Recognition of a Spo0A domain protein by a nanobody

The starting design is a 116-residue nanobody that lays its three binding loops across a largely helical target, a sporulation initiation factor Spo0A C-terminal domain-containing protein from Bacillota. All structures and binding outcomes here are computed, not measured. Numbering is sequential along each chain and follows no antibody scheme.

Target: MRNFDEILAKIARDNGTTPEDVLHEMQVAIDNAYDHHDQEAQQLWDKMTFKGDRPTPEEFIFQVAMMLDEGNVILQ

Starting design: EVQLVESGGGLVQPGRSLTLSCAASGFYLSIFVMGWYRQAPGKQRELVAAILLDIPKIADSVKGRFTISRDNAKNSIYLQMNSLRPEDTALYYCAALTFGTLKMYWGQGTQVTVSS

The binder's F32, V33 and L52 cover a hydrophobic helix face made of target F60, I61, V64, A65 and L68. Binder L53 reaches target I7, I11 and I61, while in CDR3 the binder's F99 and L102 meet target F60 and extend toward target M26 and W45, respectively. Salt bridges join binder D54 to target K10 and binder K57 to target D69. This design is the first reference. Each step edits the reference, and only a predicted improvement replaces it.

Step 1 makes the edits F32L, K57Y and F99M. With these in place, the target is predicted to be engaged better than by the reference. Binder Y57 gives up the salt bridge but lies against target A65, L68 and D69. Binder L32 keeps target F60, and M99 retains target M26 while exchanging target I30, F60 and I61 for I11. The tyrosine's broader packing may outweigh the lost charge pair, although no edit is tested alone. All three are carried forward.

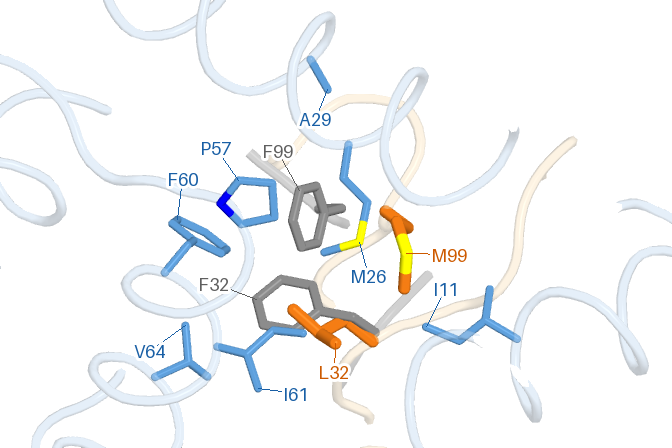
F99M and F32L near target I11, M26, F60 and V64, with old side chains gray, new ones orange and target residues blue. These views use one predicted model apiece and draw its polar contacts as dashes; the description keeps to bonds found in a majority of the models.

Step 2 combines I55E and M104R. Versus the reference, this variant is predicted to be the stronger binder. Binder I55 touches only target M1, whereas E55 adds a salt bridge to target R2 and a hydrogen bond to its backbone. Binder R104 trades packing against target I74 for a salt bridge with target E40. Each new charge meets its opposite, a plausible source of the gain, and both edits are kept.

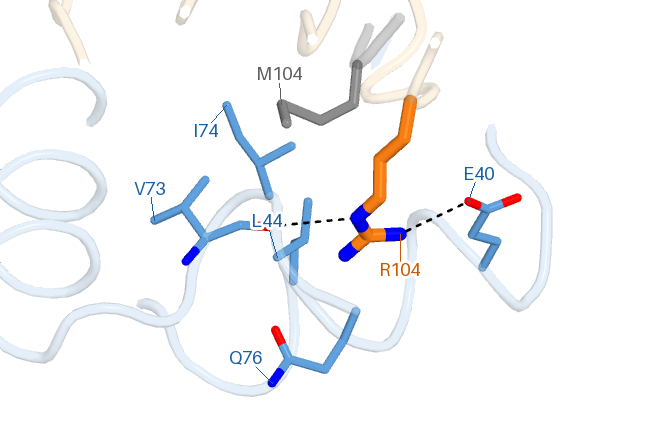
M104R beside target E40, L44 and I74.

Step 3 introduces L32T and M34D, and the computed binding is judged far worse. No reliable pose emerges, so the new contacts are unknown. In the reference, binder L32 rests on target F60 and V64, while M34 has no lasting target contact. Threonine may suit that hydrophobic patch poorly, and aspartate may put a charge where side chains usually face the nanobody's core. The reference stands.

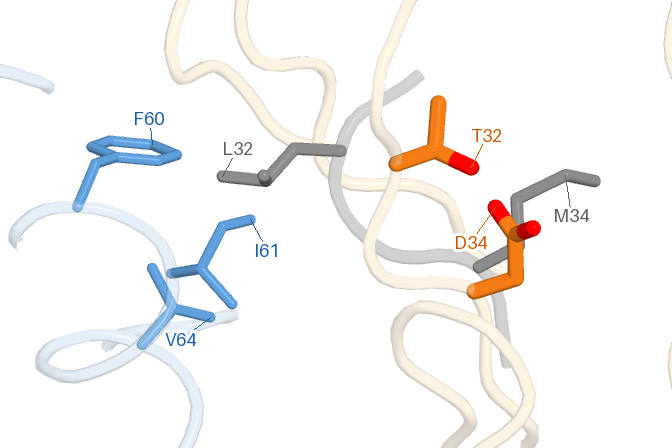
L32T and M34D with target F60, I61 and V64.

Step 4 tries Y28F, L32F and G100N, and the modelled interaction is roughly preserved. Binder F32 adds target I61 and N100 adds target A29, but F28 loses the tyrosine's contacts with target I11 and N15. Gains and losses may cancel, and the edits are not retained.

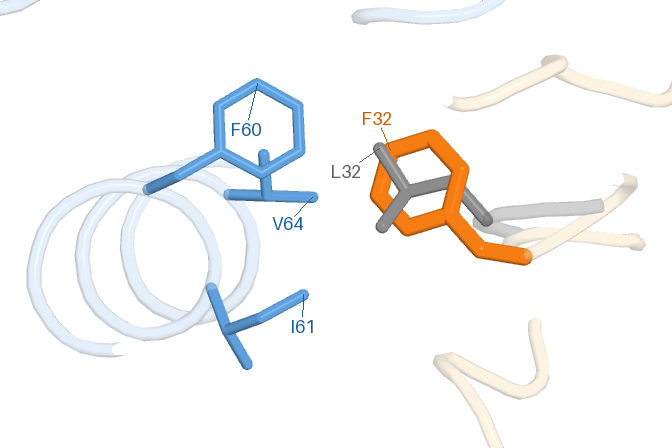
L32F against target F60, I61 and V64.

In step 5, with D54V and G100S in place, the target is predicted to be held better. Binder D54 forms salt bridges with target R2 and K10; valine instead packs against target K10 and I11. Binder S100 keeps the glycine's backbone hydrogen bonds to target N32 and A33 and adds contact with target A29. The extra packing appears to repay the lost salt bridges, and the pair enters the reference.

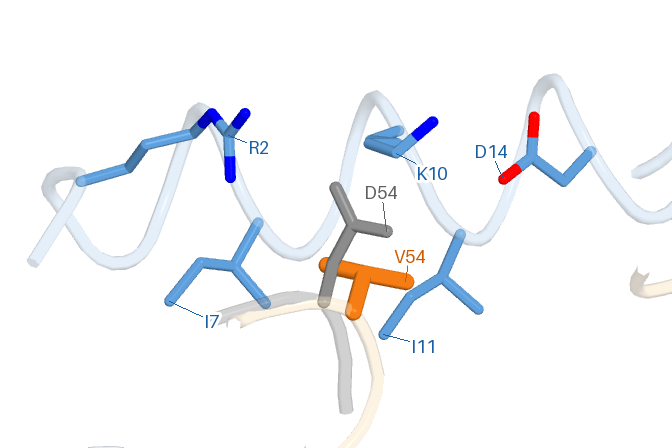
D54V among target R2, K10 and I11.

Step 6 makes the single edit T98I, giving what is expected to be about as good a binder as the reference. Neither threonine nor isoleucine touches the target steadily, which probably explains the indifference. The binder keeps T98.

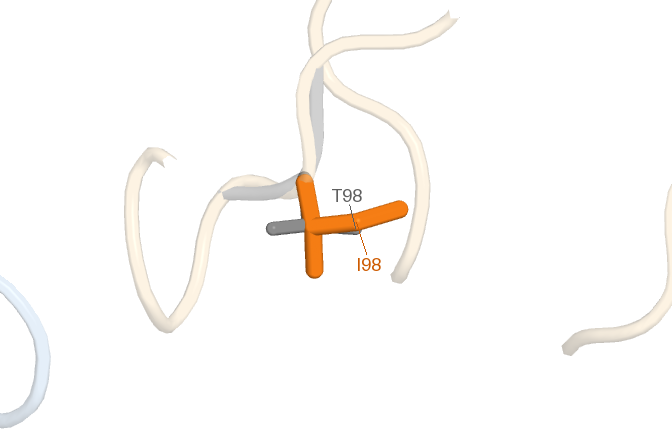
T98I, with no target residue close enough to be drawn.

Step 7 pairs S100N with R104M, and the computed binding is judged about equivalent. Binder N100 reproduces the serine's contacts. Binder M104 stays against target L75 but loses the salt bridge to target E40 and a hydrogen bond to the backbone of target I74, suggesting that these bonds are dispensable here. The reference is unchanged.

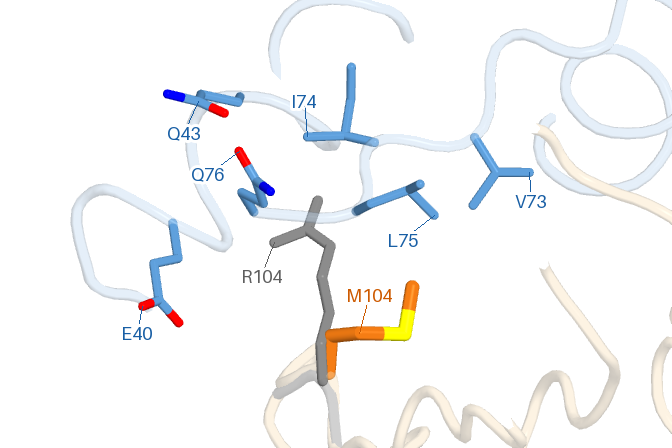
R104M near target E40, I74 and L75.

Step 8 tests M34I, and the modelled interaction is strengthened. Neither side chain makes steady contact with the target, so the effect is presumably indirect. Framework contacts do rearrange: binder Y37 now touches target I74 and hydrogen bonds to its backbone instead of that of target L75, while binder R45 gains target L75. A branched hydrophobic residue may settle the nanobody's interior differently. M34I is carried forward.

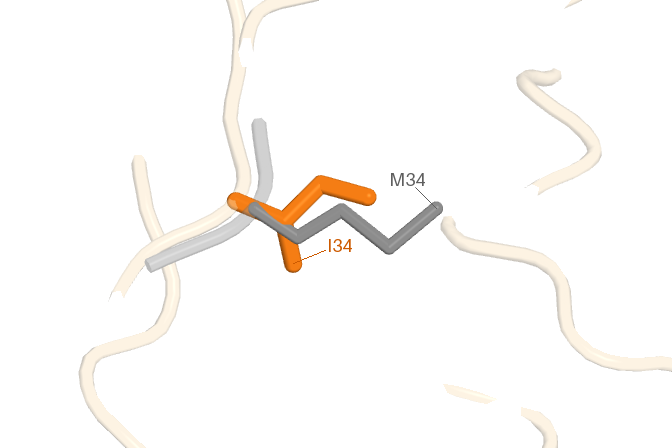
M34I, with no target residue near enough to appear.

In step 9, with Y28F and A50D in place, predicted engagement is far worse. Binder F28 keeps target N15 and adds target I11. Binder A50 grazes target L68, whereas D50 finds no steady partner, and binder Y37 loses target I74 and L75. An unpaired charge beside a hydrophobic surface is the likelier cause, though it is not isolated. Both edits are dropped.

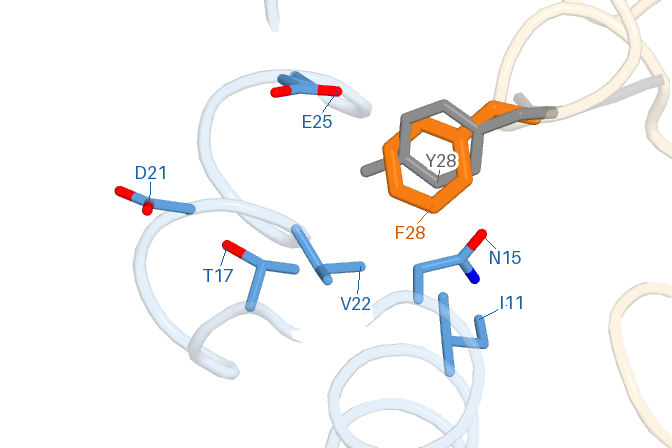
Y28F near target I11, N15 and E25.

Step 10 brings L97Q and R104G, and the variant is predicted to be the weaker binder. Binder Q97 leaves the leucine's partner, target L44, for target L75 and the backbone of target I74. Binder G104 loses the arginine's hydrogen bonds and merely brushes target L75. Thinner coverage of this region may be responsible, and the reference stays.

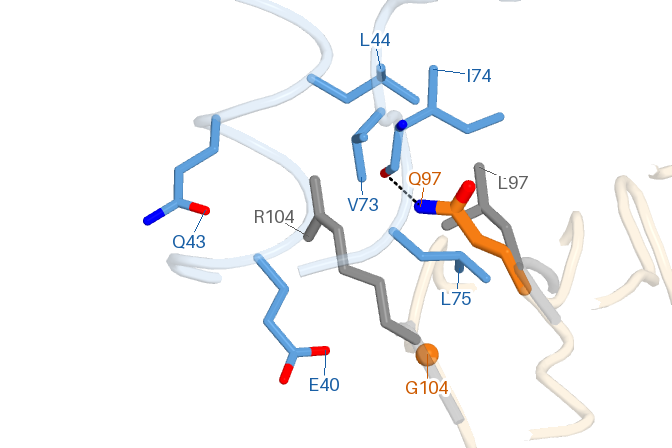
R104G and L97Q with target E40, L44, I74 and L75.

Step 11 joins L52I to L102R; the computed binding is judged far worse. Binder I52 keeps the leucine's contacts and adds target F60. Binder L102 occupies a hydrophobic pocket of target A33, A41, L44, W45 and F60, but R102 touches only target E40 and A41, and the whole pose shifts. The pocket probably cannot accommodate a long, charged side chain. Neither edit is kept.

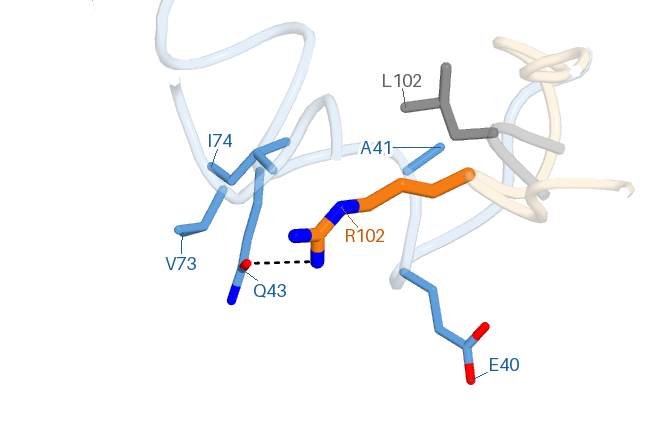
L102R near target E40, A41 and Q43, with the old binder laid onto the new pose.

Step 12 applies L53Y, S100M and R104L, and the modelled interaction is greatly weakened. Binder Y53 adds target M26, but M100 loses target A29 and the backbone hydrogen bonds to target N32 and A33. Binder L104 replaces the arginine's bonds with packing against target L75. Either the bulkier ring or the disturbed CDR3 could account for the result, and all three edits are discarded.

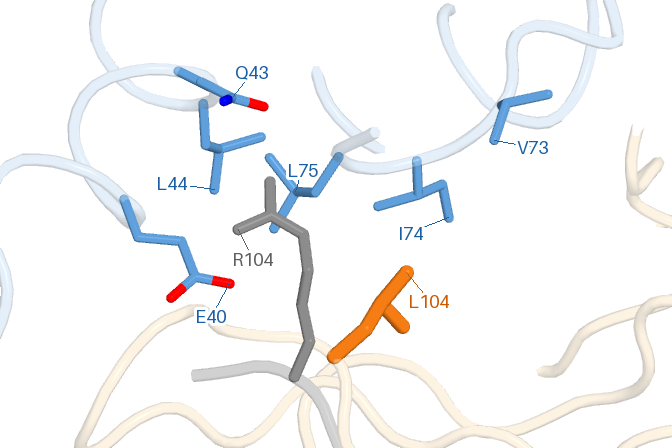
R104L beside target E40, I74 and L75.

In step 13, with L53F alone, the target is predicted to be engaged far less well. Like the leucine, binder F53 touches target I11 and I61, and it also reaches target M26. Elsewhere, binder E55 and R104 lose hydrogen bonds to the backbones of target R2 and E40, respectively. The ring may wedge the surfaces apart, as the tyrosine may in step 12: an added contact need not mean a better fit. The binder retains L53.

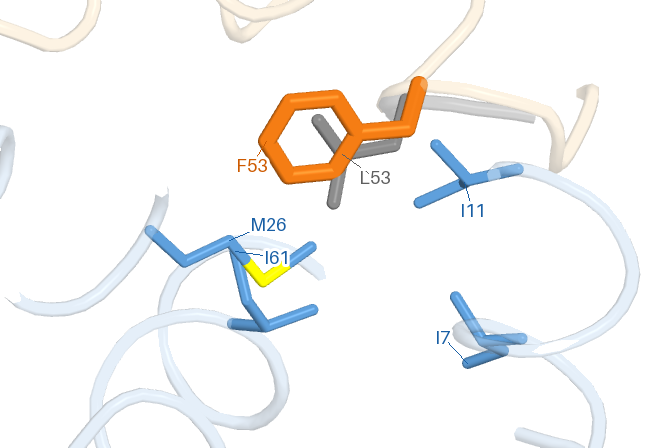
L53F among target I7, I11, M26 and I61.

Step 14 makes the edit V33Y, which yields a much weaker predicted binder. Binder V33 fits against target L68 and V73; tyrosine keeps target L68 but meets target I74 instead of V73. Binder R45 and L47 lose target L75 and G71, as though the large ring displaces the target's C-terminal loop. The valine stays.

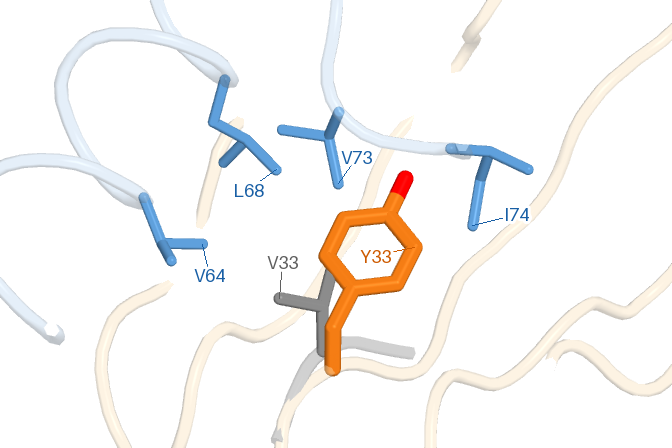
V33Y with target L68, V73 and I74.

Step 15 combines V33A and Y57V, and the computed binding is judged far worse. Binder A33 no longer reaches target L68 or V73, and V57 leaves target L68 and only skims target D69. Both smaller side chains withdraw from the same target leucine, which likely leaves it poorly covered. The reference is retained.

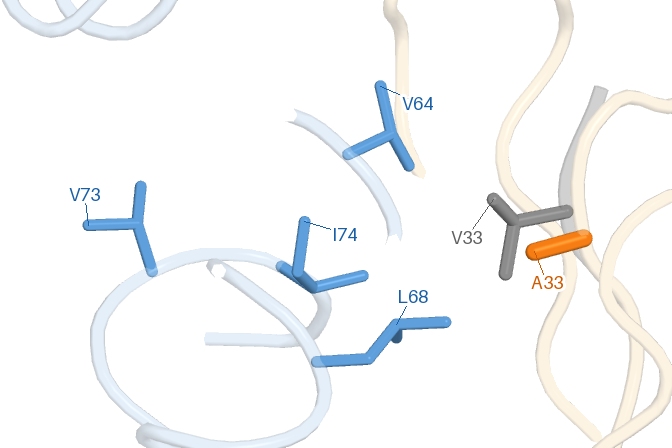
V33A near target V64, L68 and V73.

Step 16 tries Y57W and R104F, and the modelled interaction is essentially preserved. Binder W57 still covers target L68 and makes a hydrogen bond to target D69. Binder F104 substitutes packing against target E40, L44 and I74 for the arginine's hydrogen bonds. Both sites seem to have room for a large ring, but neither edit is adopted.

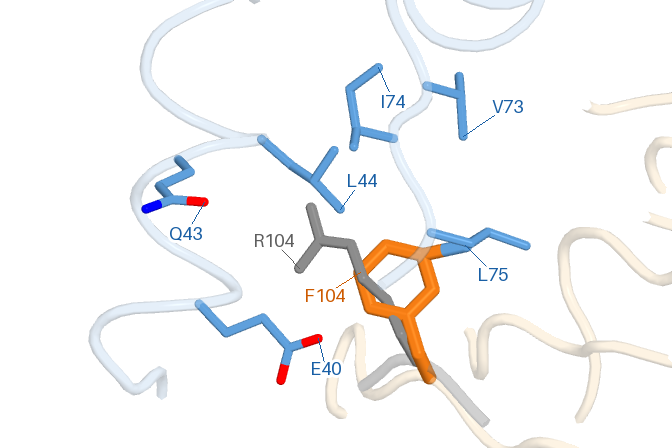
R104F against target E40, L44 and I74.

In step 17, with L29N, L53I and S100G in place, predicted engagement is far poorer. Binder N29 loses the leucine's contact with target E25, and G100 loses target A29 and the backbone bond to target A33. Binder I53 keeps target I11 and I61, though with a different shape. Several losses may add up, and the edits are set aside.

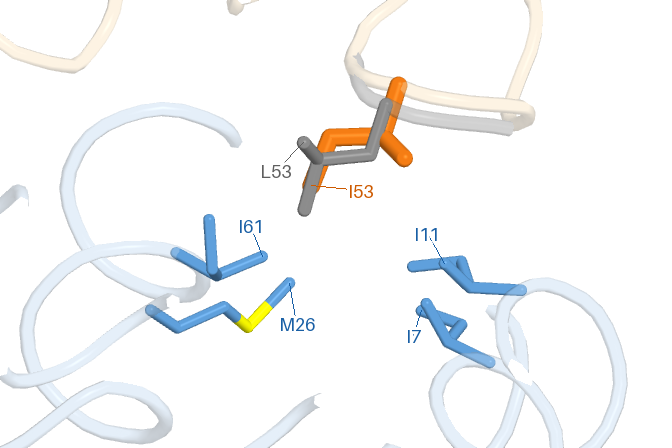
L53I beside target I7, I11, M26 and I61.

Step 18 pairs T101I with K103Y, and the variant is expected to bind far more weakly than the reference. Binder I101 keeps only target A41 from the threonine's glancing contacts. Binder Y103 loses the lysine's salt bridge to target D38 and gains no steady partner. That charge pair may matter, although binder Y37 and R45 also lose contacts with the target's C-terminal loop. The reference holds.

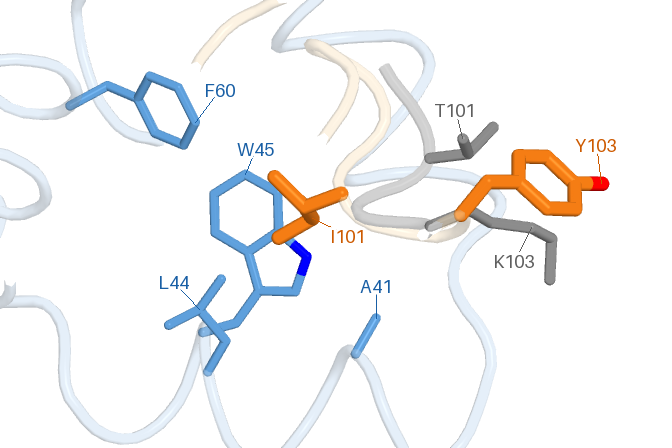
T101I and K103Y near target A41, L44 and W45, with the old binder laid onto the new pose.

Step 19 introduces Y28F and R104Q, and the computed binding is judged worse. Binder F28 only grazes target I11 and N15, where tyrosine rests against N15. Binder Q104 still hydrogen bonds to target E40 but loses the bond to the backbone of target I74. Both positions tolerate change in other combinations, so these contacts do not clearly explain the result. Neither edit is kept.

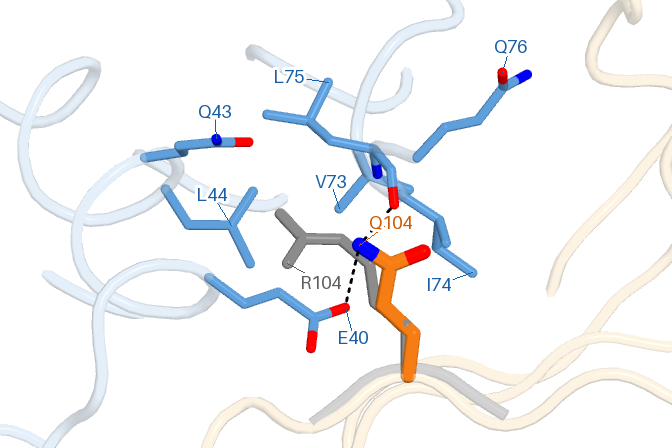
R104Q near target E40, I74 and L75.

The best design overall is the one from step 8, predicted to bind far better than the start. It carries F32L, M34I, D54V, I55E, K57Y, F99M, G100S and M104R.

Final design: EVQLVESGGGLVQPGRSLTLSCAASGFYLSILVIGWYRQAPGKQRELVAAILLVEPYIADSVKGRFTISRDNAKNSIYLQMNSLRPEDTALYYCAALTMSTLKRYWGQGTQVTVSS

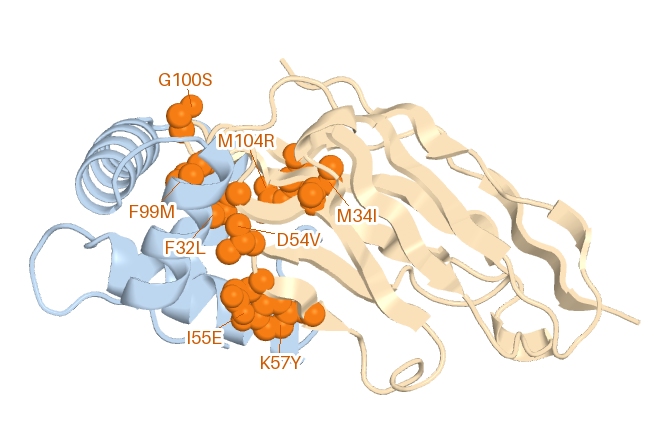
The final complex, with the target pale blue, the binder pale orange and side chains that differ from the start as orange spheres.

The predictions favor a hydrophobic center built from closely fitted aliphatic side chains. Binder L32, V33, L52 and L53 cover the target helix from F60 to L68, with an aromatic residue at binder position 57 beside them, and binder L102 fills the pocket by target L44 and W45. Binder V54 and M99 extend the packing to target I11 and M26. Isoleucine is preferred to methionine at binder position 34, apparently as internal support, while the binder's framework residues Y37, R45, L47 and W106 meet the target's C-terminal loop.

Around that center, the predictions favor complementary polar groups: binder E55 opposite target R2, binder K103 opposite target D38, and serine or asparagine at binder position 100, with its backbone bonded to target N32 and A33. Binder position 104 is more permissive, accepting arginine, methionine or phenylalanine. Most of these preferences rest on combined edits. The clearest things to avoid, each tested alone, are tyrosine at binder position 33 and phenylalanine at 53. The combined edits also warn against charges at binder positions 34, 50 and 102, and against shrinking the side chains that cover target L68.